Antibody Fv variants against glutaredoxin

The target is glutaredoxin from Thermodesulfobacteriota: MQPSDIKLYALSTCSHCRNCKEFLAQCGFEYDCVDVDRLEPGERRQVLEEIKNINPNLSFPTLVIGDKVVIGFKKEEIQEILNSR

The starting antibody, numbered sequentially along each chain: VH: EVQLLESGGGLVQPGGSLRLSCAASGFTFSDYKMSWVRQAPGKGLEWVSSISTDSGYIYYADSVKGRFTISRDNSKNTLYLQMNSLRAEDTAVYYCARHYVGNSNSGDYGMVWGQGTTVTVSS VL: QAVLTQPASLSASPGASASLTCTLRSGINVDNKFIYWYQQKPGSPPQYLLRYYSDAIKQQGSGVPSRFSGSKDASANAGILLISGLQSEDEADYYCMIRHNSAYVFGGGTKLTVL

Backbone model:
């Protein structure tokens, strides 16, 4: 995973997740998003196990930027990670 | 004026090799991610490979992985594609394409394309 | 299942509008993607038209007429290129593109005929 690669685990109905998506898009960063609530049950179980390895509380949004993980929509932390790159 | 000039195409037998070059001018080459995109005769566009500004991040389409190698020389403003173990299905026009890099200084967010160089793989 | 699906052809009259669709595979949500559109005329390389993420976040290519616009149909999981006031010069192949998993994916293209 490149340091500039952005993976977002989200729920499609979550306002914090929507705000995170809009923030990334407004800043011009493309991201790969998994809306966990829209996955088929078998795939959802696999993805939840992936998330559990980086965020045991399984809370959303969970953002991965390269090798760094941000739990929740923490705008300042996200900007700091993206600016240091 | 932005220019991308591809060269190195030609006729080659299956299993052969070719090296494509793309000479860039009219912009700061080292600021831009670059790609190769191909188009088989009468067919659509297929992304082949991308390389980051400093060559630190390189990606390939599954159809070419292990056979093609993308590289760049920023001191010569040149992008390369080394194509080995060529197959008939690699027959296409190969385009050099300039990307933007996230929120970089590009005014347009789309690819800027060269004129292409033709590769024909035939017995 | 192809990642992006476009109808192979579409015809419309001069002065009318054409709506070109780009449908994403199940499992890839159009709401999360910038949809890029390219025009290609015979014998020429493709040219960037525009990209669309939302009505608030979209960018037109330099010199591209305002009669070209982007949108999305979330219920169909599709990006849309609308061309209004069709002119004969709009006859071309149109490709959509997305970035997905660090790769770029093009649709199969739509040949637009202006009759």
């Amino acid at each position: 995973m490149q340091p500039s690669d952005i993976k977002l685990y989200a729920l499609s109905t979550c306002s914090h997740c929507r705000n995170c998506k809009e923030f990334l898009a407004q800043c011009g960063f493309e991201y790969d998003c998994v809306d966990v609530d829209r996955l088929e049950p078998g795939e959802r179980r696999q993805v939840l196990e992936e998330i559990k390895n980086i965020n045991p509380n399984l809370s959303f949004p969970t953002l991965v930027i390269g090798d760094k993980v941000v739990i929740g929509f923490k705008k300042e932390e996200i900007q700091e990670i993206l600016n240091s790159r | 004026e932005v220019q991308l000039l591809e060269s190195g195409g030609g006729l080659v037998q299956p299993g052969g090799s070719l090296r494509l070059s793309c000479a860039a001018s009219g912009f700061t080459f080292s600021d831009y991610k670059m790609s190769w995109v191909r188009q088989a005769p009468g067919k659509g566009l297929e992304w082949v490979s991308s390389i980051s500004t400093d060559s630190g991040y390189i990606y390939y389409a599954d159809s070419v992985k292990g056979r093609f190698t993308i590289s760049r020389d920023n001191s010569k403003n040149t992008l390369y594609l080394q194509m080995n173990s060529l197959r008939a299905e690699d027959t296409a026009v190969y385009y050099c394409a300039r990307h933007y890099v996230g929120n970089s200084n590009s005014g347009d967010y789309g690819m800027v394309w060269g004129q292409g160089t033709t590769v024909t793989v035939s017995s | 299942q192809a990642v992006l699906t476009q109808p192979a052809s579409l015809s419309a009259s001069p002065g009318a509008s054409a709506s070109l669709t780009c449908t994403l595979r199940s499992g890839i949500n159009v709401d999360n993607k910038f949809i890029y559109w390219y025009q290609q005329k015979p014998g020429s390389p493709p040219q960037y038209l525009l990209r669309y993420y939302s009505d608030a976040i979209k960018q037109q290519g330099s010199g591209v007429p305002s009669r070209f616009s982007g949108s999305k149909d979330a219920s169909a999981n599709a990006g849309i290129l609308l061309i209004s006031g069709l002119q004969s010069e709009d006859e071309a192949d149109y490709y959509c593109m997305i970035r997905h998993n660090s790769a770029y994916v093009f649709g199969g293209g739509t040949k637009l005929t202006v009759l």

All structures and binding outcomes here are computed from modelled interfaces, not measured.

1. Light-chain Asn32, in CDR-L1, hydrogen-bonds to target Lys21 and Asp35 and rests against Cys33. What happens when Asn32Phe puts an aromatic ring there? Result: The variant underperforms the starting design in silico, so the start remains the baseline. The model finds no reliable binding arrangement, perhaps because phenylalanine's side chain cannot make those hydrogen bonds.

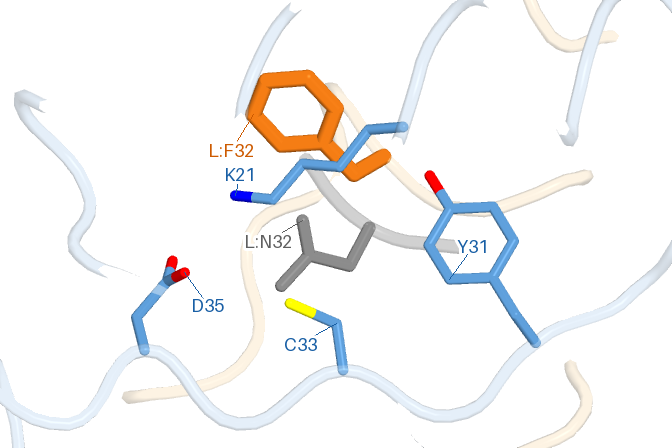
Light-chain Asn32Phe, with the old side chain in gray, the new one in orange, and target Lys21, Tyr31, Cys33 and Asp35 in blue. Each close-up shows one of several predicted models, with close polar atoms joined by dashes; some don't hold up in repeat predictions, and the text doesn't count them.

2. What if light-chain Asn32Gly instead removes the side chain beside target Lys21, Cys33 and Asp35? Result: Predicted affinity falls, and the baseline stays. Again the complex cannot be modelled with confidence. Since both a larger and a smaller residue lose ground, asparagine's polar amide is probably what this site needs.

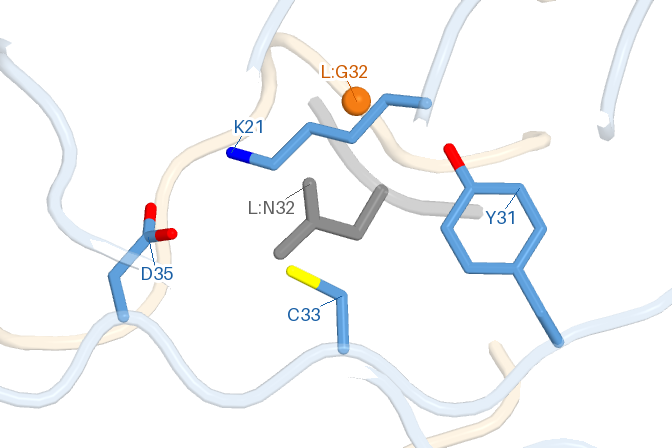
Light-chain Asn32Gly, with target Lys21, Tyr31, Cys33 and Asp35.

3. Heavy-chain Asn103, in CDR-H3, only grazes target Cys27 and Phe29. How does Asn103Gly compare? Result: It is about level by the score and is not kept. Glycine forms a backbone-to-backbone hydrogen bond with target Cys27, but the cost of ordering a more flexible loop may offset it.

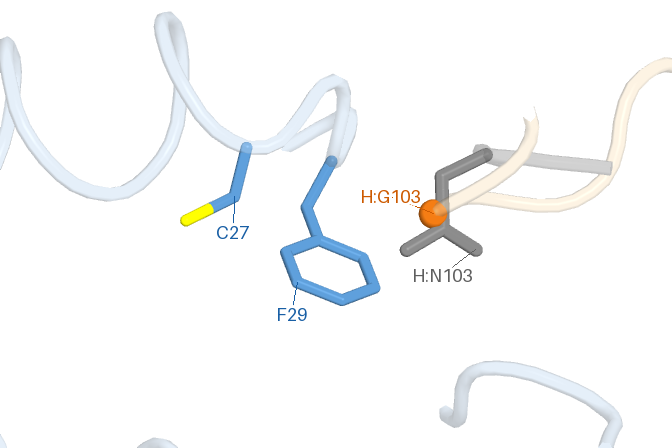
Heavy-chain Asn103Gly, with target Cys27 and Phe29.

4. Light-chain Ser102, in CDR-L3, hydrogen-bonds to target Asp5. What does Ser102Gly do? Result: Predicted affinity hardly moves, and serine stays. Glycine gives up that bond and just brushes target Asp32. The bond seems to be worth little, possibly because water can replace it.

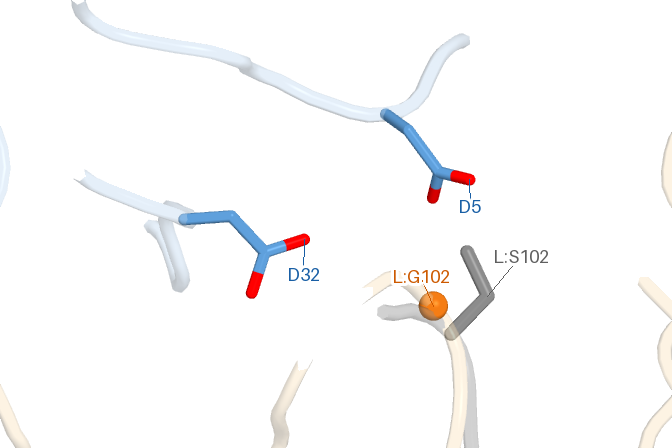
Light-chain Ser102Gly, with target Asp5 and Asp32.

5. Light-chain Asn29, in CDR-L1, hydrogen-bonds to target Asp35. What follows when Asn29His exchanges its amide for an imidazole ring? Result: Predicted affinity rises sharply, and this variant becomes the baseline. Histidine switches partners, hydrogen-bonding to and lying against Arg38 on a target helix. Light-chain Asp31 also gains a salt bridge to that arginine, although it now sits near the like charge of target Asp35. Engaging the arginine through both ring and carboxylate plausibly outweighs the repulsion.

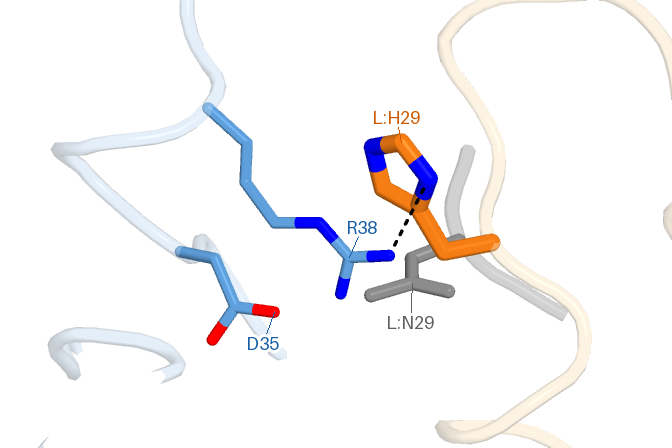
Light-chain Asn29His, with target Asp35 and Arg38.

6. Heavy-chain Val101, in CDR-H3, sits against target Met1. What comes of the bulkier Val101Tyr? Result: By the model, the variant is about as likely to bind as the baseline, which stands. Tyrosine contacts target Met1 and Gln2 and hydrogen-bonds to the Met1 backbone, while heavy-chain Tyr100 loses its packing against target Glu30. Extra contacts with a chain end, which is often mobile, may count for little.

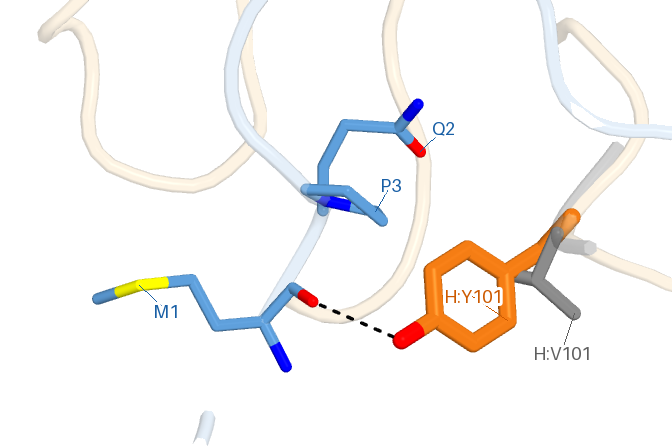
Heavy-chain Val101Tyr, with target Met1, Gln2 and Pro3.

7. Light-chain His100, in CDR-L3, makes only glancing contact with target Asp32. How does His100Phe fare? Result: It is inferior by the score and is dropped. Phenylalanine's contact is equally faint, but two hydrogen bonds disappear elsewhere: light-chain Asn32 to target Lys21, and light-chain Ser102 to target Asp32. The effect looks indirect, as though histidine helps position the neighbouring residues.

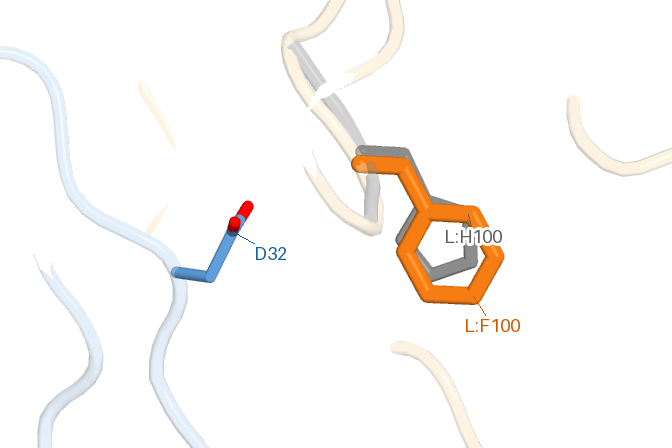
Light-chain His100Phe, with target Asp32.

8. Light-chain His29 engages target Arg38, while light-chain His100 skims target Asp32. What happens with His29Asn and His100Tyr together? Result: The model makes this variant far less likely to bind, and both histidines stay. No dependable structure emerges. Undoing the gain of variant 5 probably contributes, and tyrosine may share phenylalanine's drawback at position 100, but this pair does not separate the effects.

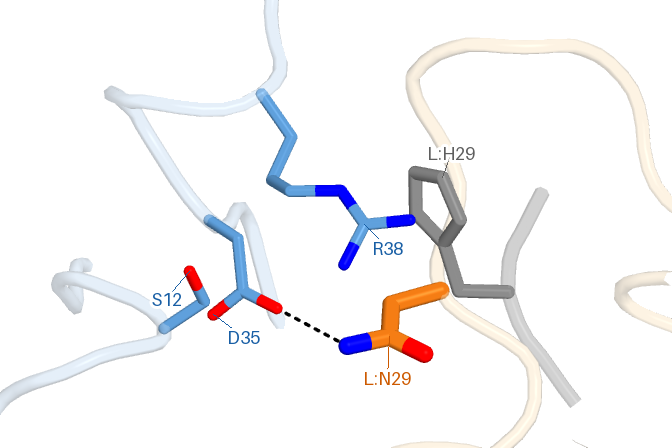
Light-chain His29Asn, with target Ser12, Asp35 and Arg38.

9. Heavy-chain Tyr100, in CDR-H3, hydrogen-bonds to the backbone of target Gly28 and leans on Glu30. What does shortening it through Tyr100Asn do? Result: The variant roughly matches the baseline in silico and is not adopted. Asparagine makes no lasting contact with the target, which suggests that tyrosine's contacts add little overall.

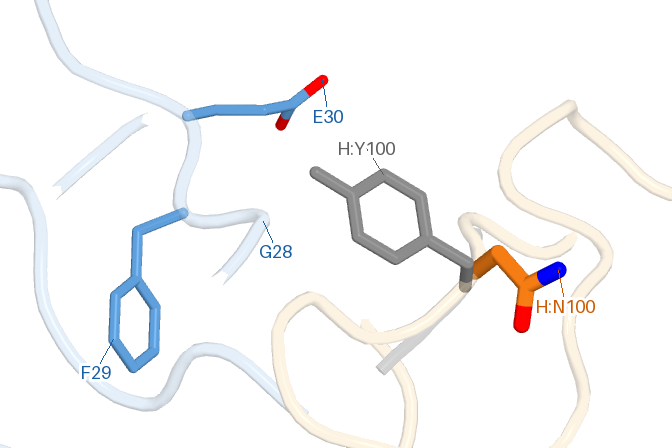
Heavy-chain Tyr100Asn, with target Gly28, Phe29 and Glu30.

10. Light-chain Ile57, in CDR-L2, lies against Ala25 and Gln26 on a target helix. How does this surface take Ile57Phe? Result: Predicted affinity falls, so isoleucine stays. The ring keeps both contacts and reaches target Glu22, while heavy-chain Tyr100 stops packing against target Glu30. That loss is tolerated in other variants, so the contacts do not readily explain the drop. A compact aliphatic group may simply fit this helix better.

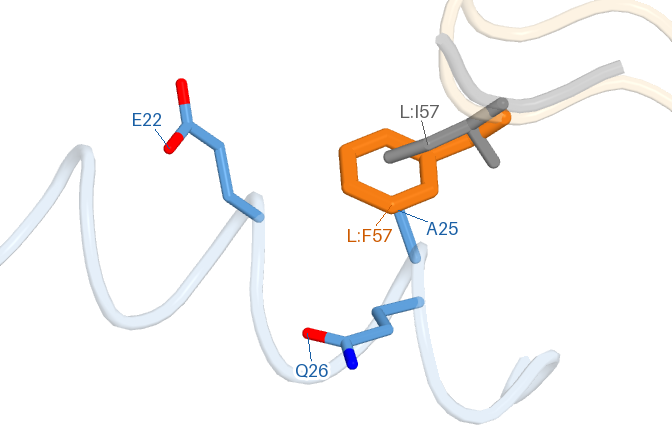
Light-chain Ile57Phe, with target Glu22, Ala25 and Gln26.

11. Return to heavy-chain Tyr100, which contacts target Gly28 and the acidic Glu30. What does a positive charge, Tyr100Lys, bring? Result: Predicted affinity is essentially unchanged, and the baseline holds. Lysine finds no stable partner on the target. Heavy-chain Asn103 settles against target Phe29, while light-chain Tyr36 loses packing with target Glu30 and light-chain Ser102 loses its bond to target Asp32. A nearby opposite charge does not guarantee a salt bridge, and this position again appears tolerant.

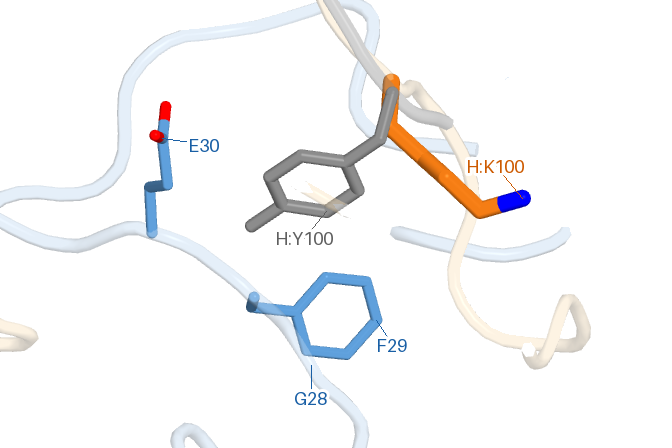
Heavy-chain Tyr100Lys, with target Gly28, Phe29 and Glu30.

12. Heavy-chain Tyr57, in CDR-H2, brushes target Ser4, Asp5 and Gly66, and heavy-chain Asn103 skirts target Gln26, Cys27 and Gly28. What if Tyr57Asn and Asn103Tyr come together? Result: The pair about ties by the score, and neither edit is kept. Asn57 only grazes target Pro3, Ser4 and Asp5, while Tyr103 presses against target Cys27. Light-chain Tyr36 loses both its hydrogen bond and its packing with target Glu30. These changes may cancel, or each may be minor.

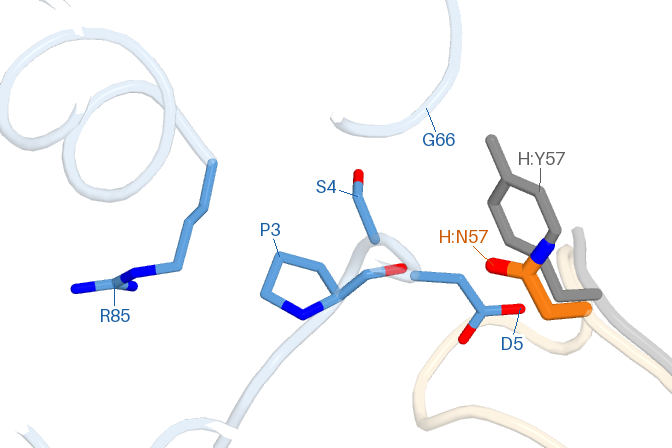
Heavy-chain Tyr57Asn, with target Pro3, Ser4, Asp5, Gly66 and Arg85.

13. Heavy-chain Asn103 still lies at the edge of target Gln26, Cys27 and Gly28. How does Asn103Gly behave now that the baseline carries light-chain His29? Result: It performs about the same as the baseline in silico and is set aside. Glycine only just reaches target Cys27, heavy-chain Tyr57 gains packing with target Pro3, and heavy-chain Tyr100 loses packing with target Glu30. The side chain at 103 seems to matter little.

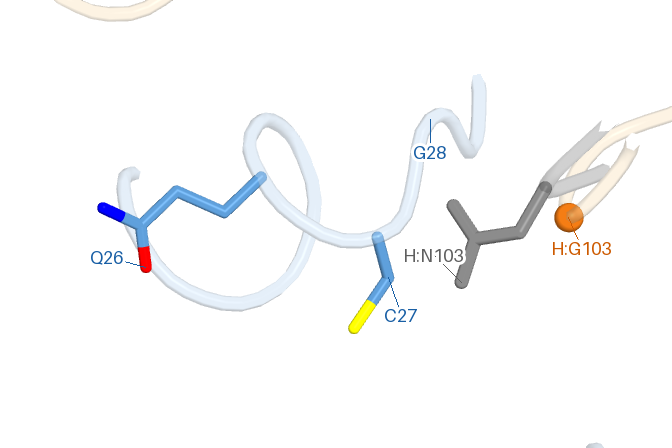
Heavy-chain Asn103Gly, with target Gln26, Cys27 and Gly28.

14. Next door, heavy-chain Gly102 has faint contact with target Met1, Cys27, Gly28 and Phe29. What is the effect of Gly102Val? Result: The variant outperforms the baseline in silico and replaces it. Valine nestles against target Gly28 and Phe29, and its backbone hydrogen-bonds to that of Met1, although light-chain Ser102 loses its bond to target Asp32. A small branched hydrophobe probably fills space that glycine leaves empty, and may also steady the loop.

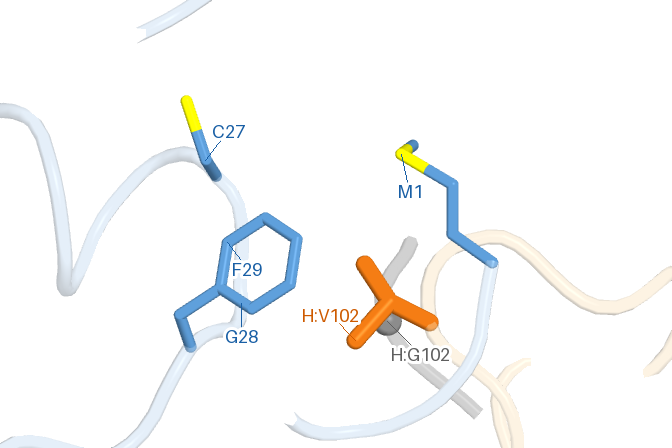
Heavy-chain Gly102Val, with target Met1, Cys27, Gly28 and Phe29.

15. Heavy-chain Tyr57 scarcely reaches target Asp5 and Gly66, while light-chain Arg99, in CDR-L3, forms salt bridges with target Asp5 and Asp32 and rests on Glu30. What do heavy-chain Tyr57Arg and light-chain Arg99Tyr do together? Result: The variant is superior by the score, and both edits are kept. Arg57 takes over the salt bridge to target Asp5, lies along Ser4 and hydrogen-bonds to the Pro3 backbone. Tyr99 spreads across target Glu30, Tyr31 and Asp32. Heavy-chain Lys33 gains contact with target Gln2 and light-chain Tyr104 with target Glu30, while heavy-chain Val102 comes away from target Gly28. The pair plausibly preserves charge pairing while broadening the packing, but neither edit can be credited alone.

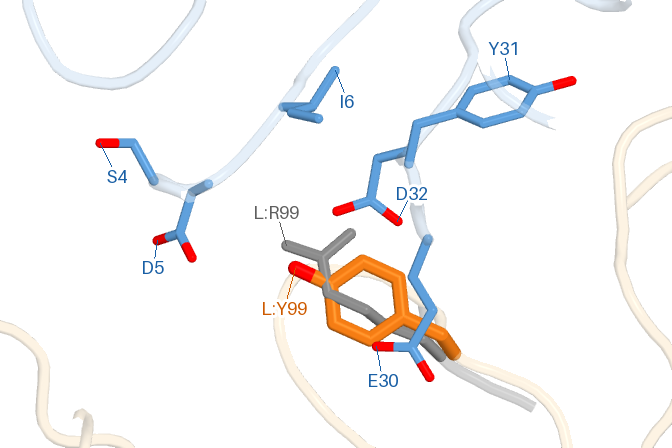
Light-chain Arg99Tyr, with target Ser4, Asp5, Ile6, Glu30, Tyr31 and Asp32.

The best design overall is variant 15, which combines light-chain Asn29His and Arg99Tyr with heavy-chain Tyr57Arg and Gly102Val. It far outperforms the start in silico, and its interface is predicted with confidence.

Its sequence: VH: EVQLLESGGGLVQPGGSLRLSCAASGFTFSDYKMSWVRQAPGKGLEWVSSISTDSGRIYYADSVKGRFTISRDNSKNTLYLQMNSLRAEDTAVYYCARHYVVNSNSGDYGMVWGQGTTVTVSS VL: QAVLTQPASLSASPGASASLTCTLRSGIHVDNKFIYWYQQKPGSPPQYLLRYYSDAIKQQGSGVPSRFSGSKDASANAGILLISGLQSEDEADYYCMIYHNSAYVFGGGTKLTVL

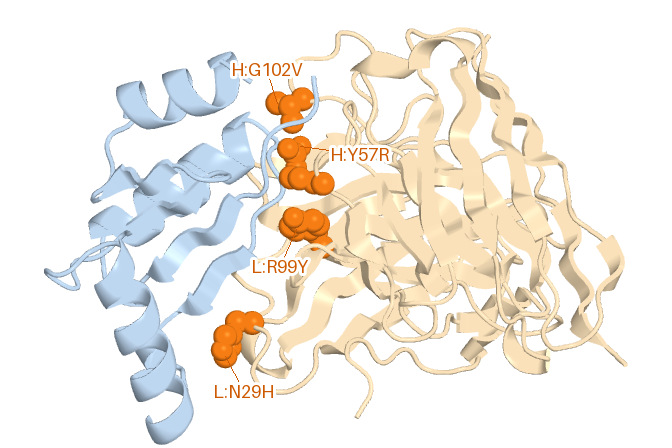
The whole final complex, with the target in pale blue, the antibody in pale orange, and side chains that differ from the start as orange spheres.

What, then, does this target want from a binder? The predictions favor specific polar partners in CDR-L1: histidine at light-chain 29, supported by light-chain Asp31, for target Arg38, and asparagine at light-chain 32 for target Lys21 and Asp35. They favor compact hydrophobes at heavy-chain 102, against target Phe29, and at light-chain 57, against target Ala25 and Gln26. As a pair, they also favor arginine at heavy-chain 57 for target Asp5 and tyrosine at light-chain 99 across target Glu30 to Asp32.

The predictions argue against phenylalanine or glycine at light-chain 32, a return to asparagine at light-chain 29, and phenylalanine at light-chain 57 or 100. They are largely indifferent to the edits tried at heavy-chain 100, 101 and 103 and light-chain 102, where contacts come and go with little change in predicted affinity.